Designing a minibinder for a phenylalanine-tRNA ligase domain

The target is the tRNA-binding domain of the phenylalanine-tRNA ligase beta subunit from Mycobacterium bovis.

Target sequence: GPVDGPVTVGRVADIEELTGYKKPIRACAVDIGDRQYREIICGATNFAVGDLVVVALPGATLPGGFTISARKAYGRNSDGMICSAAELNLGADHSGILVLPPGAAEPGADGA

Starting binder: NEEPPFPVNSPEGRRMRRELYRQIRAARAYARAGSPQAEVEAEILKMEYAIAAGRSPEQYDEKEAEEEEAAD

A model of the two together, with the target as the first chain:
Amino acid sequence: GPVDGPVTVGRVADIEELTGYKKPIRACAVDIGDRQYREIICGATNFAVGDLVVVALPGATLPGGFTISARKAYGRNSDGMICSAAELNLGADHSGILVLPPGAAEPGADGA
Amino acid sequence: NEEPPFPVNSPEGRRMRRELYRQIRAARAYARAGSPQAEVEAEILKMEYAIAAGRSPEQYDEKEAEEEEAAD
């Protein structure tokens, strides 16, 4: 299925590990261009501050009809989803999020 | 003290819960494939469903959600 709506390149600016849960829960600040930061909850651990990632923002639809909305959970806001290659219809890897090579794009670039 | 966004037995409340359940199922497909980010997203959606059902966030009931989706 298609990827539609606001999908953009972001740079991870901050990661806060939320403690007290049975699985990794990270509250991430992601710069989606011109220091426009979004807080996004993510369960993947294969990335670090400074990495380029692809973010589906509220209103985006991912394959399978998976529509992204802003939500509250774990006492935090989640204003998007950081995507894997599979969730972007770019391959089969679901095991973590897609991390782009340094310099591959600027925050705010089209990530679809 | 989480309040449902709509009265639980209203048409709007039922419509919201059915849509949330469809999104839970979509996220679950990725989570079953091993996506930790989708697993967490599915959990967030389940908490939202529970609140919309007039329950605490920890009280998502899969059978209730499945039965509501099937009820037409």
């Amino acid at each position: 299925g298609p990827v539609d709506g606001p999908v953009t390149v972001g740079r991870v600016a901050d990661i806060e590990e939320l403690t007290g849960y049975k699985k990794p829960i990270r509250a991430c600040a992601v710069d989606i261009g011109d220091r426009q930061y979004r807080e996004i909850i993510c369960g993947a651990t294969n990335f670090a501050v400074g990495d380029l990632v692809v973010v589906a923002l509220p209103g985006a639809t991912l394959p399978g009809g998976f529509t992204i909305s802003a939500r509250k959970a774990y006492g935090r806001n989640s204003d998007g989803m950081i995507c894997s290659a599979a969730e972007l219809n770019l391959g089969a890897d679901h095991s973590g999020i897609l991390v782009l090579p340094p310099g591959a794009a600027e925050p705010g670039a089209d990530g679809a | 003290n989480e309040e449902p966004p709509f009265p639980v037995n209203s048409p709007e409340g039922r419509r919201m819960r059915r849509e949330l359940y469809r999104q839970i199922r979509a996220a679950r497909a990725y989570a079953r494939a091993g996506s930790p980010q989708a697993e967490v997203e599915a959990e967030i959606l389940k908490m939202e469903y529970a609140i919309a059902a007039g329950r605490s966030p920890e009280q998502y009931d899969e059978k209730e959600a499945e039965e509501e989706e099937a009820a037409d």

All structures and binding effects here are computed, not measured, and may be mistaken.

Q: What do A38P and E39R do in the starting binder's second helix?

A: The modelled interface deteriorates sharply, leaving no reliable pose. Originally, A38 grazes the target's M81 and E87, and E39 forms a salt bridge with its K23. Proline may distort the helix, and arginine puts a positive charge beside a lysine. The starting design remains the reference, the best so far.

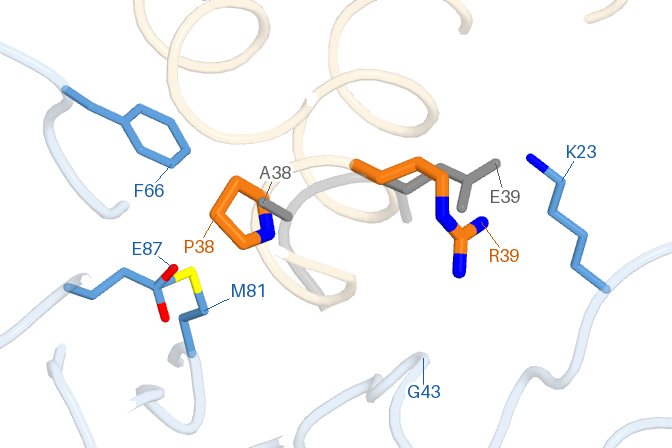
A38P and E39R near target K23, M81 and E87, with old side chains gray, new ones orange and target residues blue. Each close-up shows one of several predicted models, with close polar atoms joined by dashes; the discussion ignores those that don't recur across predictions.

Q: How does Y30W, in the first helix, fare with A38M?

A: The pair is predicted to improve binding and becomes the reference. W30 keeps tyrosine's hydrogen bond to the target's P63 backbone and its packing on P63, E87 and H94, while trading F66 for A86. M38 reaches further than alanine, resting against target F66, M81 and E87. Fuller packing plausibly outweighs a lost salt bridge between binder E41 and target R71, though neither substitution is tested alone.

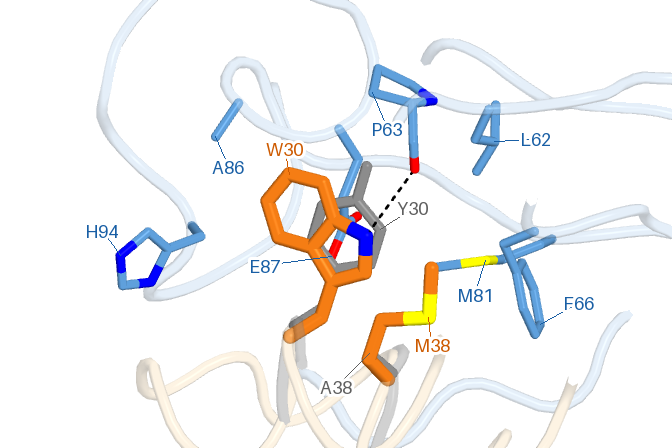
Y30W and A38M with target P63, F66, M81, A86, E87 and H94.

Q: What about S35K, in the loop between those helices, with V40L in the second helix?

A: This mutant is far inferior by the score. Lysine lies against the target's A86 and E87 but loses serine's hydrogen bond to E87. Leucine contacts target I41, C42 and Y74, where valine touched I25 and G43. Binder W30 also leaves A86 and E87, suggesting that the larger side chains disturb the fit nearby.

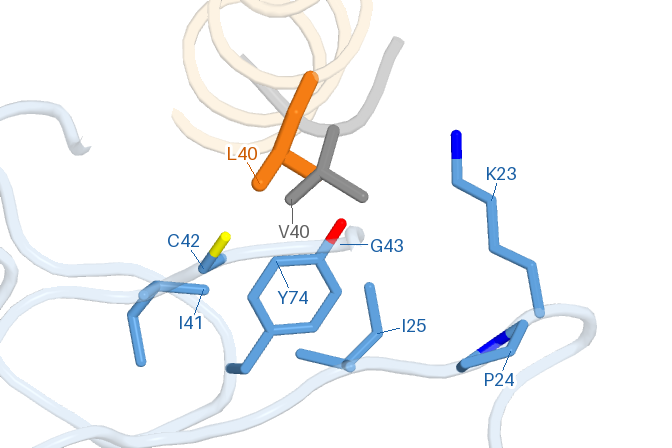
V40L among target I25, I41, C42, G43 and Y74.

Q: What follows from A33H in the first helix, plus E41P and M47I in the second?

A: The set is predicted to be very damaging, and its placement is uncertain. In the reference, A33 meets the target's H94, E41 lies on F66 and M81, and M47 touches Y74. A proline within the helix is a likely culprit, but the other substitutions may contribute.

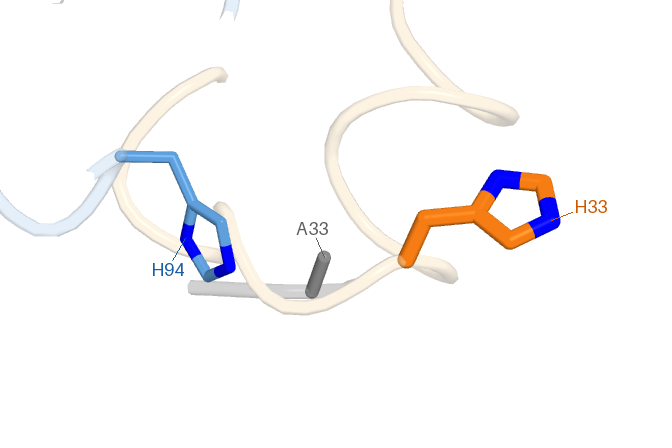
A33H beside target H94, with the mutant laid onto the reference pose.

Q: And L20F and A33Y in the first helix, with M47L?

A: Again the modelled interface deteriorates greatly, with no dependable pose. L20 had only brushed the target's R71. An aromatic ring may be too bulky where A33 sat against target H94, or leucine may suit Y74 less well than the flexible M47.

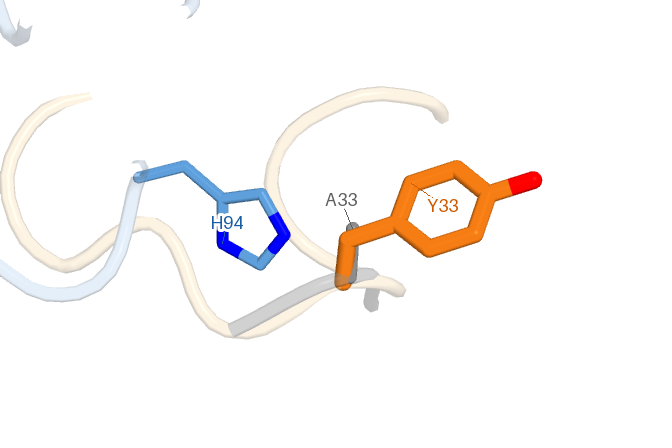
A33Y beside target H94.

Q: How do Q37D and I44A affect the second helix?

A: They are predicted to impair binding severely. Q37 hydrogen-bonds to the target's E87 and packs against M81, G96 and I97, whereas aspartate brings a negative charge close to that glutamate. Alanine at 44 still touches target R71 and A73 but loses I41 and Y74. Repulsion and thinner packing probably both matter.

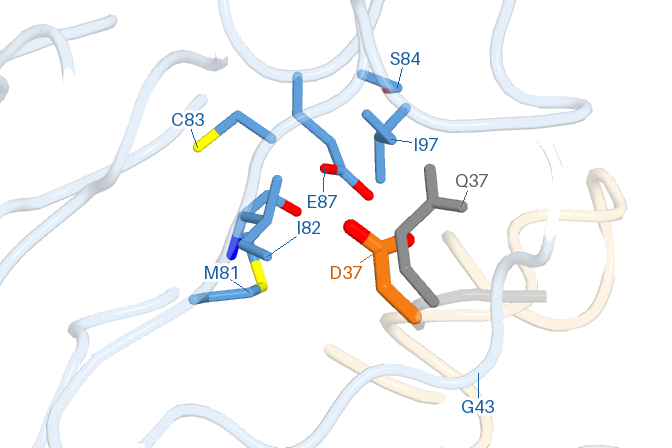
Q37D near target M81, E87 and I97.

Q: What happens with A26T in the first helix, S35P and E41K?

A: The mutant is much inferior by the score and cannot be docked convincingly. Binder A26 and E41 both contacted the target's F66. Proline cannot reproduce the S35 hydroxyl's bond to target E87, and threonine favors helices less than alanine, but the cause is unresolved.

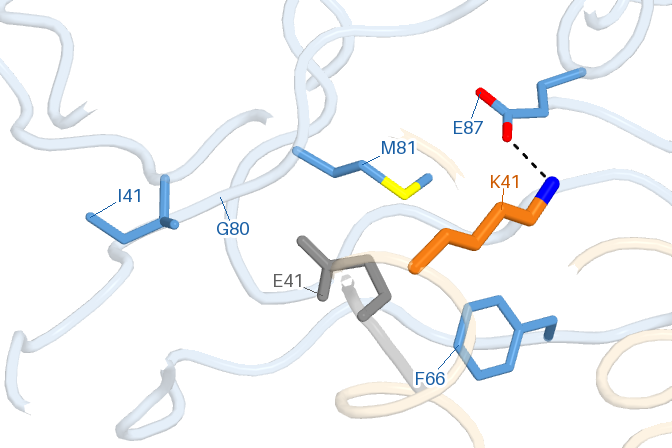
E41K near target F66, M81 and E87.

Q: What is the effect of A33L with Q37N?

A: The modelled interface deteriorates, though not drastically. L33 preserves alanine's backbone hydrogen bond and packing with the target's H94. The shorter N37 keeps target M81 but gives up E87, G96 and I97, bonding instead to the backbones of G43 and I82. Either leucine's bulk or this exchange could be responsible.

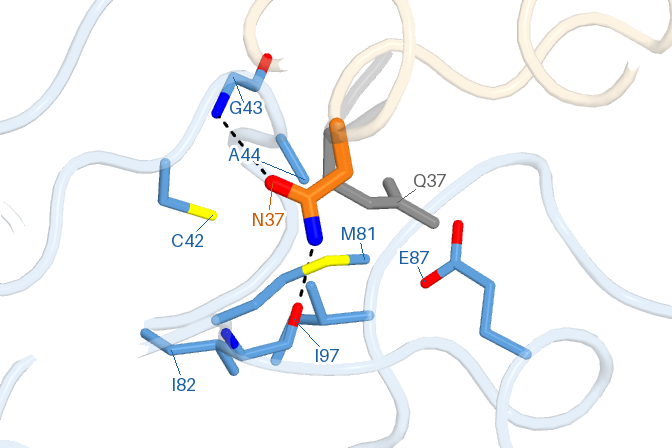
Q37N with target G43, M81, I82, E87 and I97.

Q: How does Q37S combine with E39R?

A: The pair is predicted to be tolerated, with no clear gain, so the reference stays. Of glutamine's partners, S37 keeps only target M81, adding a hydrogen bond to the I82 backbone. R39 loses the salt bridge and faces the like-charged target K23, yet bonds to the backbones of P24 and G43. These bonds may compensate, which suggests that proline was the larger problem when E39R accompanied A38P.

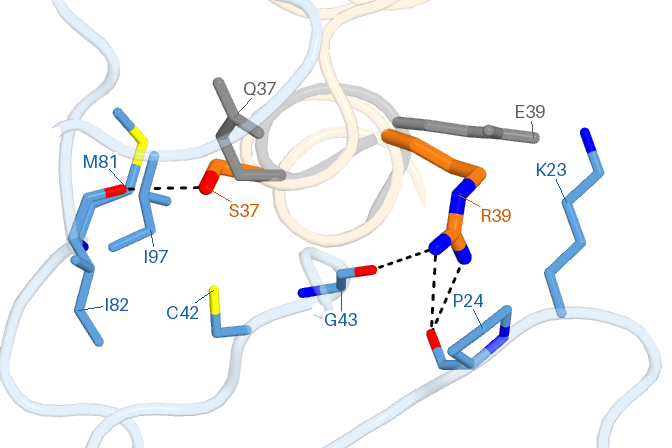
Q37S and E39R with target K23, P24, G43, M81 and I82.

Q: What comes of E43W and E48Y, further along the second helix?

A: Predicted binding is badly impaired, and no trustworthy pose emerges. E43 only skimmed the target's Y74, while E48 formed a salt bridge with R71. Two large aromatics remove negative charge near that arginine and may also crowd the surface.

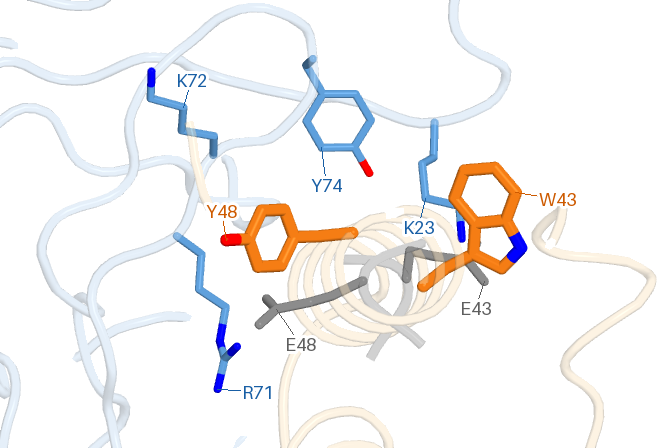
E43W and E48Y near target R71, K72 and Y74, with the mutant laid onto the reference pose.

Q: What if A26D and A27K in the first helix join E39K?

A: The combination is predicted to be highly damaging, with its position on the target unresolved. Both alanines rested on the target's F66, a nonpolar ring likely to suit charged neighbors poorly. Lysine at 39 also cannot form the salt bridge to target K23.

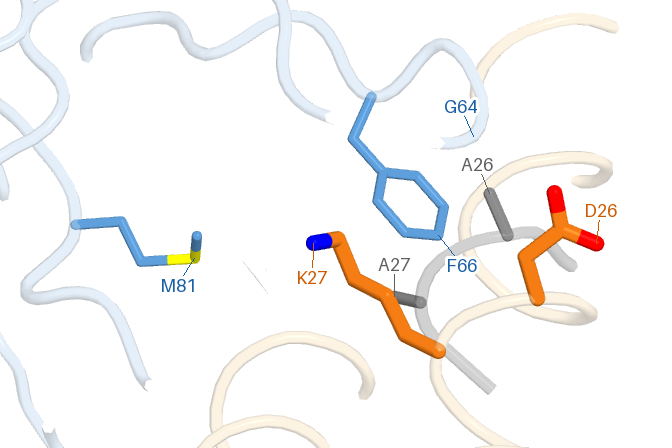
A26D and A27K near target G64, F66 and M81.

Q: How about Q23H in the first helix, S35D, and L45K in the second?

A: By the score, this mutant is greatly inferior. H23 keeps glutamine's hydrogen bond to the target's T67 backbone but not to G65. K45 retains target F66 and loses leucine's contact with R71. D35 turns a hydrogen bond with target E87 into a meeting of like charges, and binder Q37 also loses E87, so repulsion is a plausible contributor.

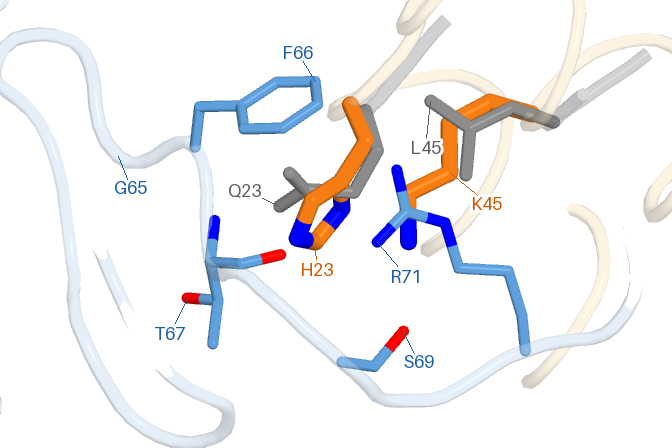
Q23H and L45K with target G65, F66, T67 and R71.

Q: What do N1G, at the binder's N-terminus, and Y21R, in its first helix, change?

A: They are predicted to be advantageous, and this mutant becomes the reference. Neither position touches the target consistently before or after, so contacts do not explain the gain.

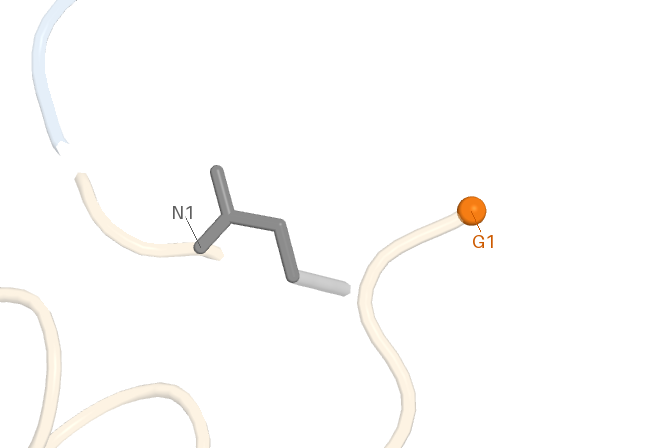
N1G, with the old binder laid onto the new pose and no target residue close enough to draw.

Q: How does A26V fare with P36F and M38W in the second helix?

A: The modelled interface deteriorates substantially. V26 still meets the target's F66, and W38 adds L62 and a hydrogen bond to E87. F36, however, contacts target K23, P24 and G43 in place of proline's A44 and S95. Binder A27 loses F66 and W30 loses H94, suggesting that the added bulk displaces the first helix.

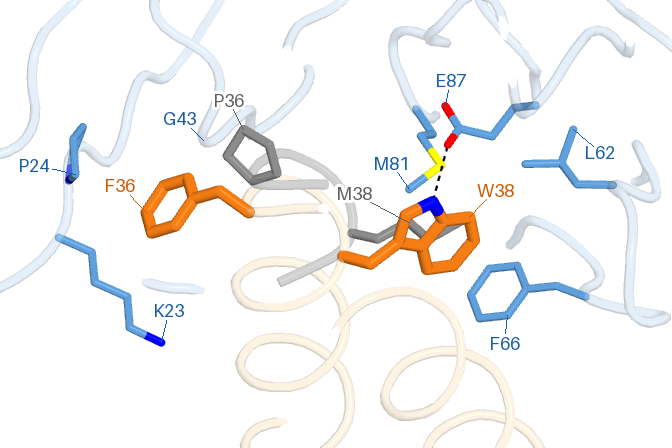
P36F and M38W with target K23, P24, G43, L62, F66 and E87.

Q: What results from E41Q and A52G in the second helix, with D61S in a later loop?

A: The mutant is superior by the score and takes over as the reference. Q41 packs against the target's F66 and M81 just as glutamate did, and a neutral amide may be easier to bury there. Positions 52 and 61 make no lasting target contact in either form, so the credit cannot be assigned.

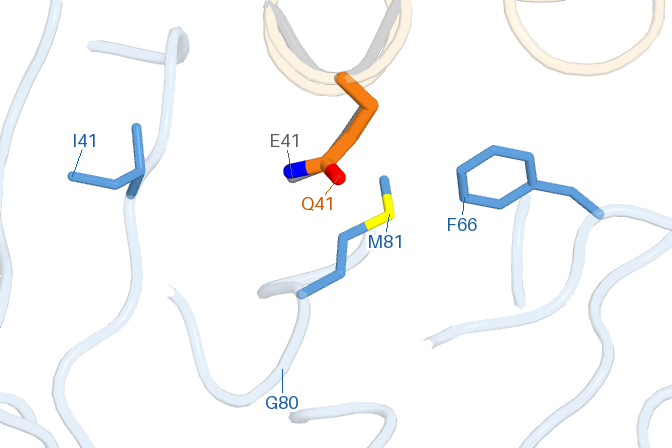
E41Q beside target F66 and M81.

Q: What do L20Q, I44K and E48D do together?

A: They are predicted to impair binding heavily. Q20 loses leucine's faint contact with target R71. K44 abandons the target's I41, A73 and Y74 for backbone hydrogen bonds to S69, S78 and G80. D48 keeps the R71 salt bridge and adds a bond to S69, but binder W30 loses its bond to P63. The new polar contacts apparently cannot replace the original fit.

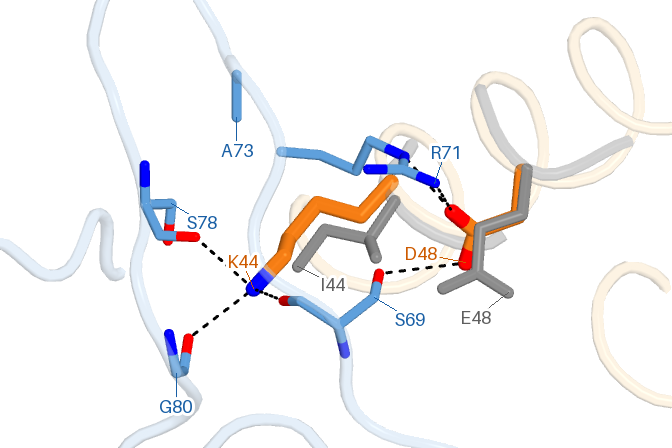
I44K and E48D with target S69, R71, A73, S78 and G80, the old binder laid onto the new pose.

Q: Which design is best overall?

A: The last reference, carrying N1G, Y21R, Y30W, A38M, E41Q, A52G and D61S. It is far superior to the start by the score, and its interface is modelled with confidence.

Final binder: GEEPPFPVNSPEGRRMRRELRRQIRAARAWARAGSPQMEVQAEILKMEYAIGAGRSPEQYSEKEAEEEEAAD

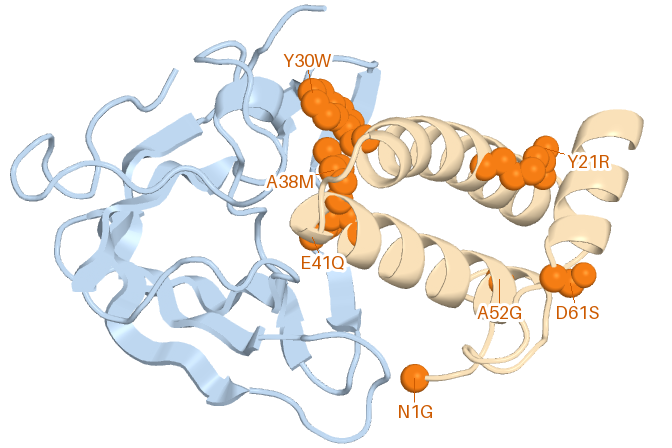
The final complex, with the target pale blue, the binder pale orange and substituted side chains as orange spheres.

Q: What does this target want from a binder?

A: The predictions favor close, largely nonpolar packing around the target's F66 and M81, supplied by small A26 and A27, flexible M38, neutral Q41 and hydrophobic L45. They favor tryptophan at 30 against target P63 and H94, alanine at 33, proline at 36, valine at 40, and isoleucine at 44 reaching target I41, A73 and Y74, with M47 alongside.

Among polar contacts, they favor Q23 bonding to the target's G65 and T67 backbone, uncharged S35 and Q37 bonding to E87, and E39 and E48 pairing with K23 and R71, although S37 with R39 is a tolerated alternative. They disfavor acids facing target E87, charges at 26, 27 or 44, prolines within the second helix, and extra bulk at 33, 36 or 40. Every substitution was tested alongside others, so these preferences remain inferences.